# Fitting a minibinder to a CBS domain protein

An arginine projects from a helix of the target, a CBS domain protein from Nocardioides, with an aspartate and a leucine close by. Neighbouring strands and acidic loops complete the site. What should a 63-residue minibinder offer such a surface?

Target sequence: MSPSEVLASELMSWPVVTVDHSCTLQEAIEVLGAEEVGALVVTRHGRPAGVLSERDVVAHLARAADPTHVTAGEAMTDEVVTAPETITLRDAARLLATADVRHLPLTRGDEIVGMLSCRDVVDVLADVRRTGSA

Starting binder: SPRERYRFLGIRDGDREFVAEVLRNEDRIKREFRRPGADVFEIEARSYREAERMLRRILRELQ

Every structure and outcome here is computed, with nothing measured in a laboratory.

That arginine is target Arg94, and it begins in a salt bridge with binder Asp13. Binder Glu21 and Leu23 pair backbone to backbone with target Thr82 and Val80. The binder's first helix lies against target Leu95, Thr98 and Ala99, while its second reaches target Ala83 and Pro84. All substitutions are in the binder, and each trial starts from, and is compared with, the best design so far.

## Trial 1

Does predicted affinity rise or fall with Phe8 to Glu and Glu32 to Asp?

Result: It falls, so the starting design stays. Binder Glu32 rests against target Thr98, and Phe8 grazes target Arg47. The shorter Asp may not reach Thr98, but the variant cannot be placed reliably, so the cause is uncertain.

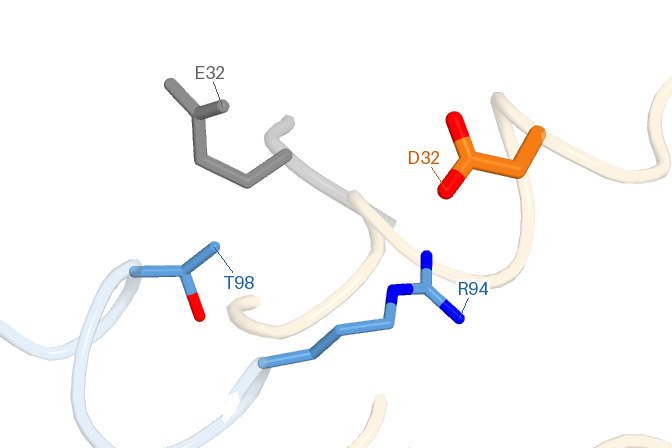
Glu32 to Asp, overlaid on the earlier pose, with the old side chain gray, the new one orange, and target Arg94 and Thr98 blue. Throughout, dashed lines are the polar contacts of just the one model drawn; the discussion ignores those that don't recur across predictions.

## Trial 2

Would Val22 to Phe and Asn25 to Tyr help or hurt the modelled interaction?

Result: They hurt, and both are dropped. Binder Val22 sits against target Val81, and Asn25 hydrogen bonds to target Glu79. No dependable pose emerges with the aromatic replacements, which may crowd this target loop.

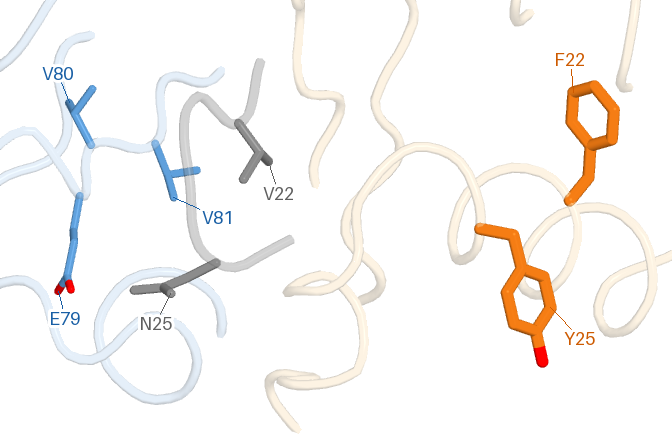
Val22 to Phe and Asn25 to Tyr, overlaid on the earlier pose beside target Glu79, Val80 and Val81.

## Trial 3

With Tyr48 to Glu and Arg49 to Trp, is the binder expected to hold on as well as before?

Result: No, less well, and its placement becomes uncertain. Binder Tyr48 covers target Ala83, Pro84 and Thr107, while Arg49 skims target Gly109 and Asp110. Adding a negative charge and removing a positive one may be unwelcome so near Asp110.

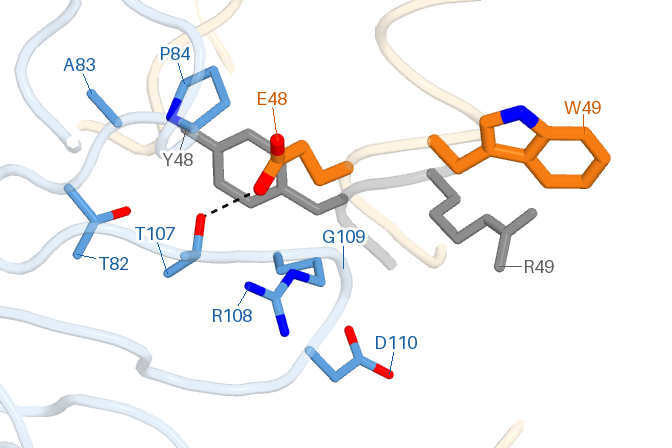
Tyr48 to Glu and Arg49 to Trp, near target Ala83, Pro84, Thr107 and Asp110.

## Trial 4

Are Arg28 to Tyr and Glu52 to Gly worth keeping?

Result: No, predicted binding declines. Tyr lacks the charge for binder Arg28's salt bridge with target Asp100. Glu52 only brushes target Pro84, but glycine could loosen the binder's second helix. Without a trustworthy pose, both explanations stay open.

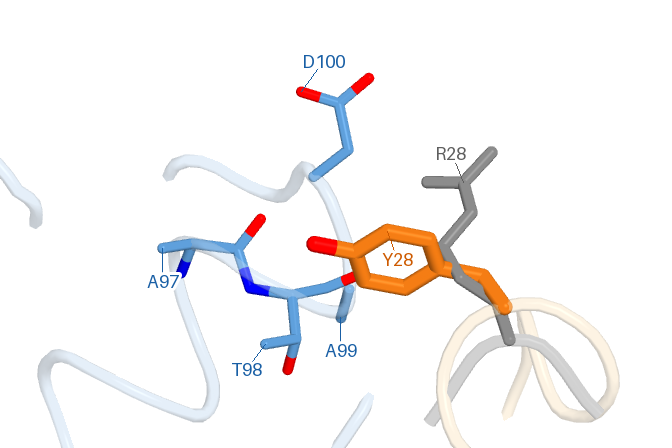
Arg28 to Tyr, overlaid on the earlier pose beside target Thr98, Ala99 and Asp100.

## Trial 5

Does the binder gain or lose affinity with Pro36 to Asn and Tyr48 to Met?

Result: It gains predicted affinity, and both substitutions are carried forward. Binder Met48 still lies against target Ala83 and Pro84, although the tyrosine's hydrogen bonds to the target backbone are gone. A flexible nonpolar side chain seems sufficient for this patch.

Binder Asn36 lightly touches target Thr98, where Pro36 had no lasting contact, and removing proline may relax the first helix. Elsewhere, binder Ala20 meets target Leu95 and Arg28 pairs with target Glu79, while Glu32 leaves Thr98. Either substitution could account for the gain.

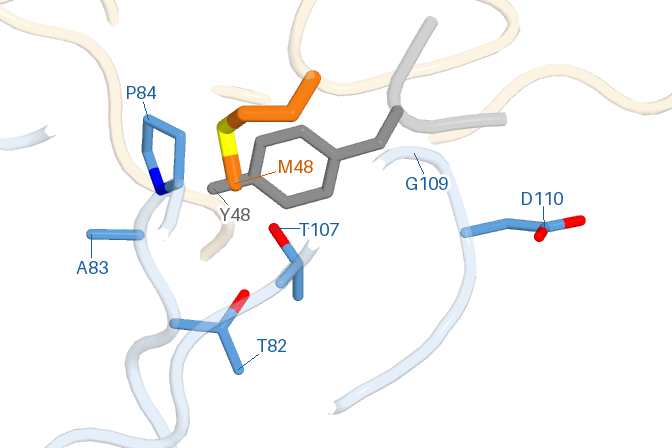
Tyr48 to Met, near target Thr82, Ala83, Pro84 and Thr107.

## Trial 6

Do Asn25 to Tyr and Asn36 to Leu help or hurt?

Result: They hurt predicted binding badly, leaving no reliable pose. Binder Asn25 lies against target Glu79 and hydrogen bonds to it, whereas Asn36 hardly reaches target Thr98. This second setback involving Tyr25 suggests limited room there, though that substitution has not been tested alone.

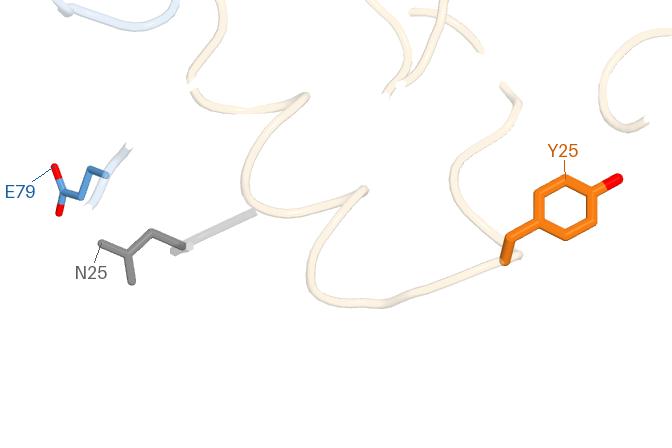
Asn25 to Tyr, overlaid on the earlier pose beside target Glu79.

## Trial 7

Does the binder hold on as well with Arg16 to Trp, Leu23 to Phe, Arg28 to Lys and Ile29 to Lys?

Result: No, its predicted hold is far weaker. Trp cannot reproduce binder Arg16's salt bridge with target Asp91, and Phe adds bulk where Leu23 meets target Pro48 and Val80. Lysines replace Arg28, the partner of target Glu79, and Ile29, which grazes nonpolar target Val81. The variant's position is too uncertain to assign blame.

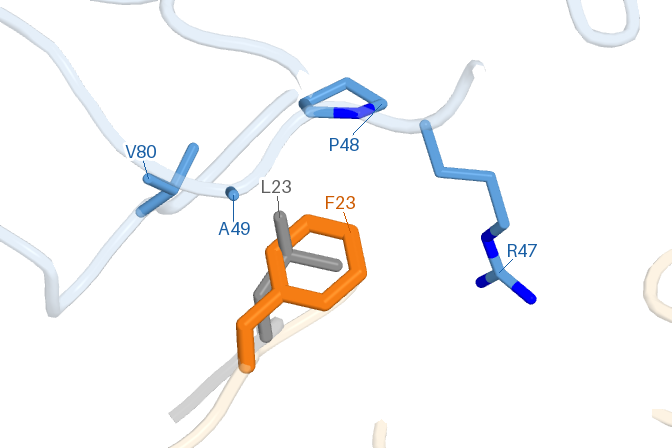
Leu23 to Phe, near target Arg47, Pro48, Ala49 and Val80.

## Trial 8

Would Ser1 to Asn, Tyr6 to Phe, Leu23 to Gln and Asn36 to Ser be worth adopting?

Result: Yes, predicted binding improves greatly, and this becomes the best design so far. Binder Ser36 hydrogen bonds to target Arg94, where Asn36 merely brushed target Thr98. Phe6 rests on target Arg47 as the tyrosine did, so the hydroxyl appears dispensable. Gln23 keeps the backbone bond and packing with target Val80 but leaves Pro48, and Asn1 just reaches target His45.

Binder Asn25 also moves its hydrogen bond from target Glu79 to the backbone of Ala99. The new bond to Arg94 plausibly contributes, but the credit belongs to the set.

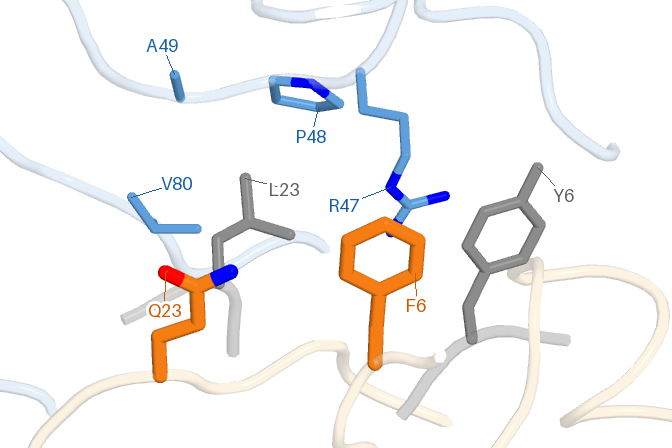
Leu23 to Gln and Tyr6 to Phe, near target Arg47, Pro48 and Val80.

## Trial 9

Is affinity gained or lost with Arg16 to Ala, Glu21 to Asp, Arg28 to Phe and Glu32 to Pro?

Result: Much predicted affinity is lost, along with any clear pose. Binder Arg16, Glu21 and Glu32 form salt bridges with target Asp91, Arg47 and Arg94, respectively, and Arg28 bonds to the backbone of target Thr98. Only Asp21 retains its predecessor's charge, and proline may also distort the first helix.

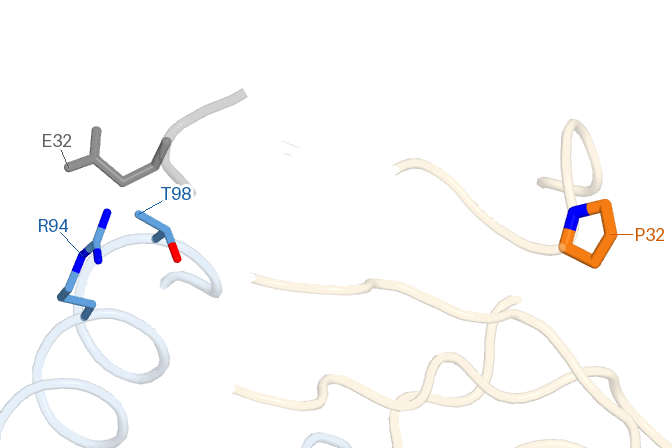
Glu32 to Pro, overlaid on the earlier pose beside target Arg94 and Thr98.

## Trial 10

Would Glu4 to Gln, Asp13 to Tyr, Glu32 to Leu and Ser36 to Phe help or hurt the modelled interaction?

Result: They hurt severely. Binder Glu4 only skims target His45, but Asp13, Glu32 and Ser36 surround target Arg94 with negative charge and hydrogen bonding. Their largely nonpolar replacements probably leave that arginine poorly matched, although the variant has no convincing placement to confirm it.

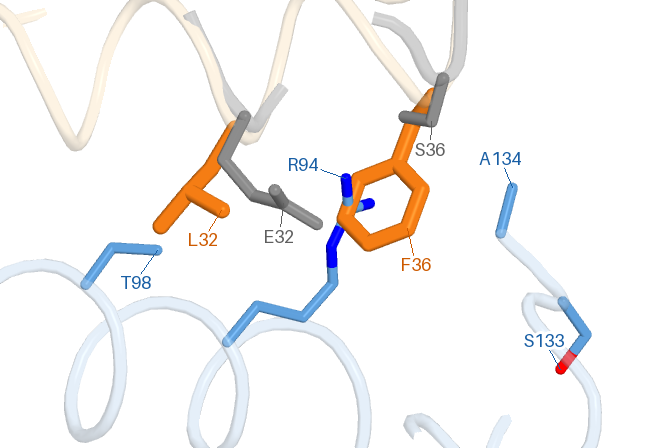
Glu32 to Leu and Ser36 to Phe, overlaid on the earlier pose beside target Arg94 and Thr98.

## Trial 11

After Glu21 to Pro and Glu32 to Phe, is the expected grip as good as before?

Result: No, it is much weaker, and the pose is unresolved. The substitutions remove the acids that face target Arg47 and Arg94. Proline also lacks an amide hydrogen, which could disrupt the backbone pairing between binder position 21 and target Thr82.

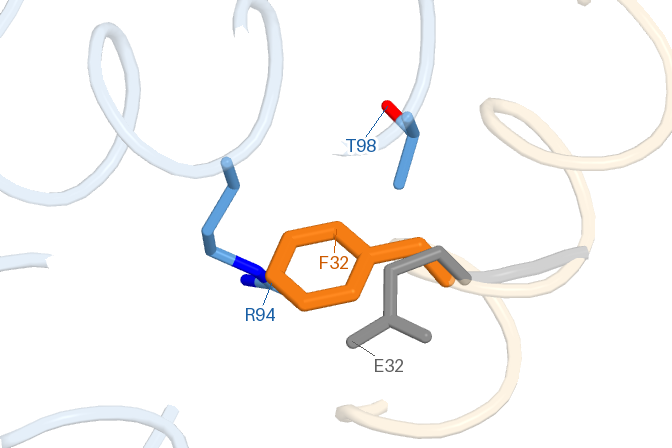
Glu32 to Phe, overlaid on the earlier pose beside target Arg94 and Thr98.

## Trial 12

Should Glu21 to Asn, Gln23 to Trp, Arg24 to Lys and Ser47 to Asp be kept?

Result: No, predicted binding declines sharply, despite new contacts. Binder Trp23 spreads beyond target Val80 onto Pro48, Ala49 and Thr82. Binder Lys24 forms salt bridges with target Asp78 and Glu79, where Arg24 bonded to the Asp78 backbone.

However, neutral Asn21 loses the salt bridge to target Arg47, and binder Phe6 leaves that arginine too. Binder Asp47 also puts an acid against target Asp110. These costs may outweigh the added packing.

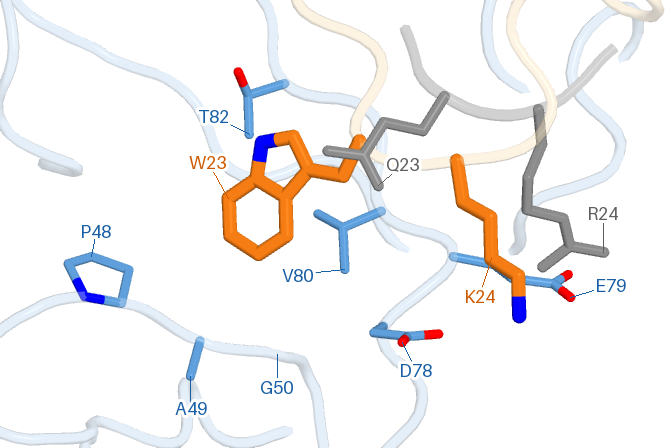
Gln23 to Trp and Arg24 to Lys, near target Pro48, Ala49, Asp78, Glu79 and Val80.

## Trial 13

Does computed affinity go up or down with Glu21 to Asp and Gln23 to Met?

Result: It goes down. Binder Asp21 preserves both the salt bridge to target Arg47 and the backbone bond to target Thr82. Met23 still touches target Val80 but no longer pairs with its backbone. That loss may matter, though the shorter acid could also fit less comfortably.

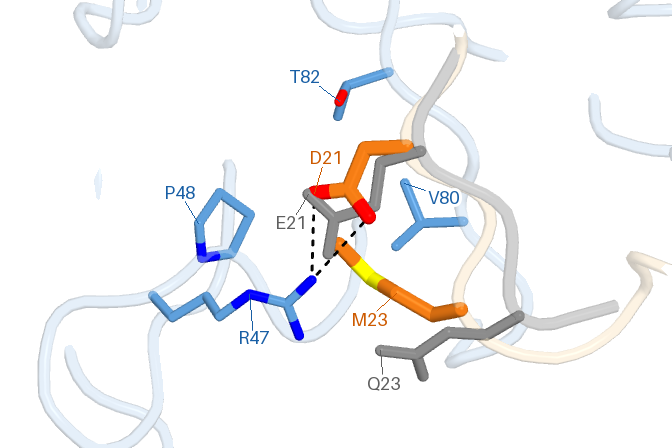
Glu21 to Asp and Gln23 to Met, near target Arg47, Val80 and Thr82.

## Trial 14

Are Glu4 to Met and Phe33 to Leu a help or a hindrance?

Result: They hinder predicted binding. Binder Phe33 lies across target Asp91, Arg94 and Leu95, whereas Leu33 touches Arg94 and Thr98. Binder Asn25 also loses its hold on target Ala99. Since Met4 gives up only a faint touch on target His45, the missing ring is the likelier cause.

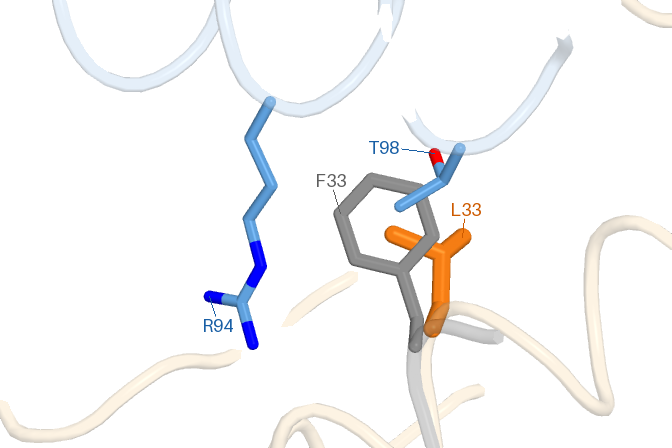
Phe33 to Leu, with the old binder overlaid on the new pose beside target Arg94 and Thr98.

## Trial 15

Does a variant with Phe6 to Gly and Phe18 to Ile hold the target equally well?

Result: No, it is predicted to hold far less well. Binder Gly6 no longer touches target Arg47, and Ile18 keeps Phe18's contacts with target Ile87 and Asp91 but misses Leu95. Binder Glu21 and Glu32 also lose their salt bridges, suggesting that the rings help position their neighbours. A new bridge from binder Arg24 to target Asp100 does not compensate.

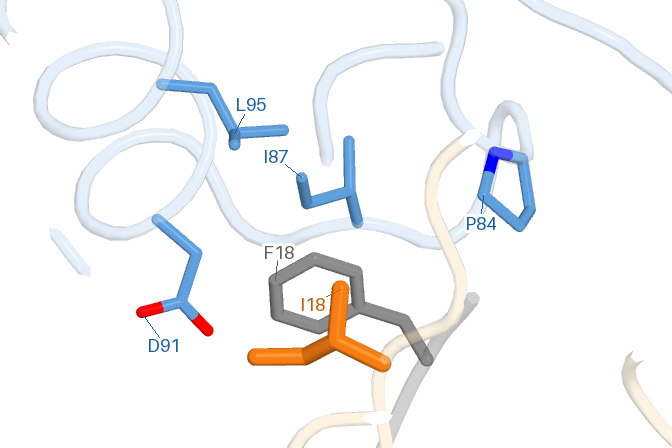
Phe18 to Ile, near target Ile87, Asp91 and Leu95.

## Trial 16

Is it worth adopting Phe6 to Leu, Phe18 to Ile, Arg49 to Lys and Glu52 to Ile?

Result: No, predicted binding drops steeply, and the binder shifts on the target. Leu6 scarcely reaches target Arg47, and Ile18 loses target Ile87 and Leu95, retaining Asp91. Lys49 trades a backbone bond to target Asp110 for contact with Gly109, while position 52 still only grazes target Pro84. Aliphatic side chains seem to be poor stand-ins for these broad, flat rings.

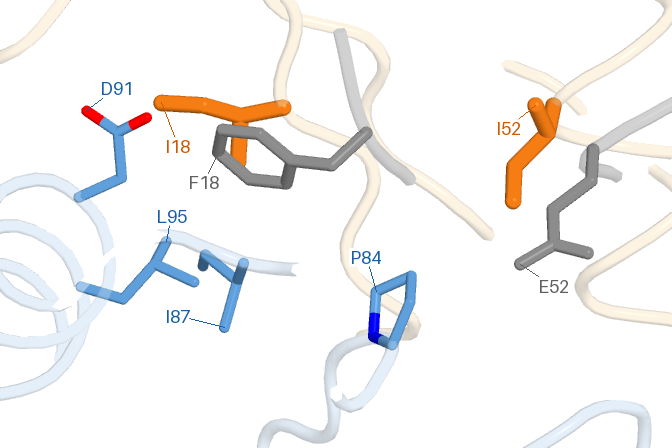
Phe18 to Ile and Glu52 to Ile, near target Pro84, Ile87, Asp91 and Leu95.

## Trial 17

Do Arg24 to Glu and Phe33 to Ala raise or lower predicted affinity?

Result: They lower it greatly, and no credible pose remains. Binder Arg24 bonds to the backbone of target Asp78, in an acidic loop that could repel Glu. Ala33 is probably too small to cover target Asp91, Arg94 and Leu95 as Phe33 does.

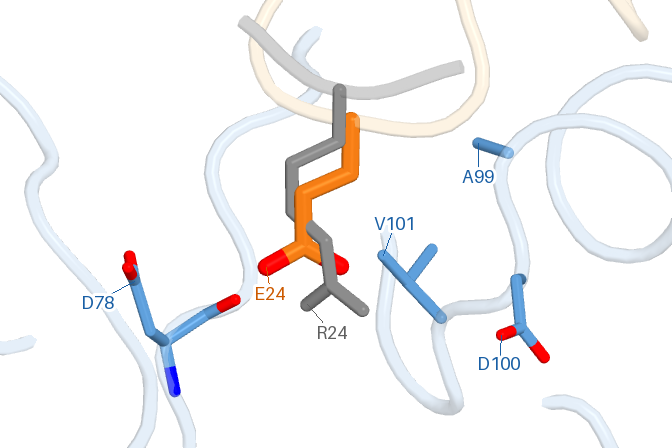
Arg24 to Glu, overlaid on the earlier pose beside target Asp78, Ala99 and Asp100.

## Trial 18

Would Asn25 to Ala and Leu55 to Phe help or hurt the modelled interaction?

Result: They help, and both are kept. Binder Ala25 gives up the asparagine's hydrogen bond to target Ala99 but still nestles against it, and its own backbone now bonds to target Glu79. Binder Arg24 also bonds to Glu79, and Ile29 moves from target Ala99 to Val81, while Gln23 stops packing against target Val80.

A small residue at position 25 may let the backbones approach, which fits the setbacks with Tyr. Position 55 has no lasting target contact before or after, but Phe could contribute through the binder's fold.

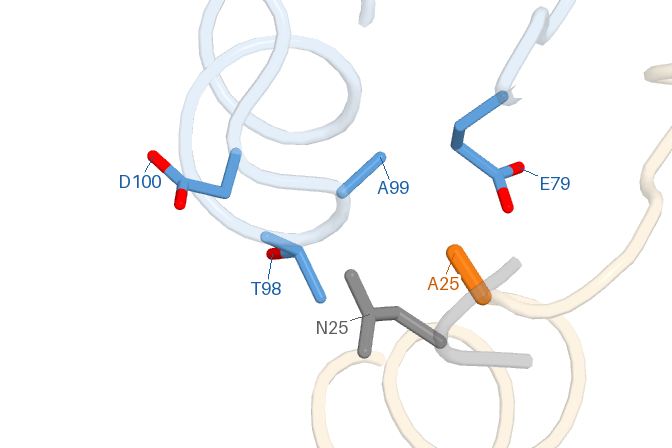
Asn25 to Ala, near target Glu79, Thr98, Ala99 and Asp100.

## What this target wants from a binder

The best design overall comes from trial 18: NPRERFRFLGIRDGDREFVAEVQRAEDRIKREFRRSGADVFEIEARSMREAERMFRRILRELQ

It carries Ser1 to Asn, Tyr6 to Phe, Leu23 to Gln, Asn25 to Ala, Pro36 to Ser, Tyr48 to Met and Leu55 to Phe. Its interface is modelled with confidence, and its predicted binding is far better than that of the starting design.

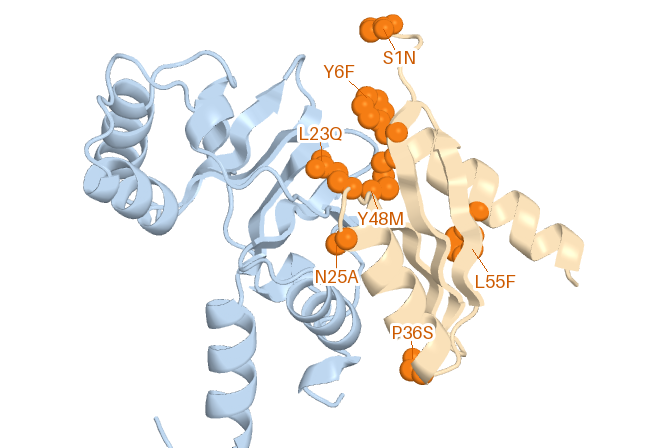
The final complex, with the target pale blue, the binder pale orange, and side chains that differ from the start as orange spheres.

Because the substitutions come in groups, preferences at single positions are inferences. The predictions favor meeting target Arg47 and Arg94 with both acids and aromatic rings. Binder Glu21 and Phe6 serve Arg47, while Asp13, Glu32 and Phe33 serve Arg94, joined by a hydrogen bond from Ser36. The target's acids call for positive partners, with binder Arg16 facing Asp91 and binder Arg24 facing Asp78 and Glu79.

On the nonpolar surfaces, the predictions favor binder Phe18 over target Ile87 and Leu95, Ile29 against target Val81 and Leu95, and Met48 on target Ala83 and Pro84. They also favor a small side chain at binder position 25 and intact backbone pairing between position 21 and target Thr82. They disfavor shrinking the rings at binder positions 6, 18 and 33, replacing Glu21 or Glu32, putting Tyr at 25, and adding acids beside the target's acidic loops.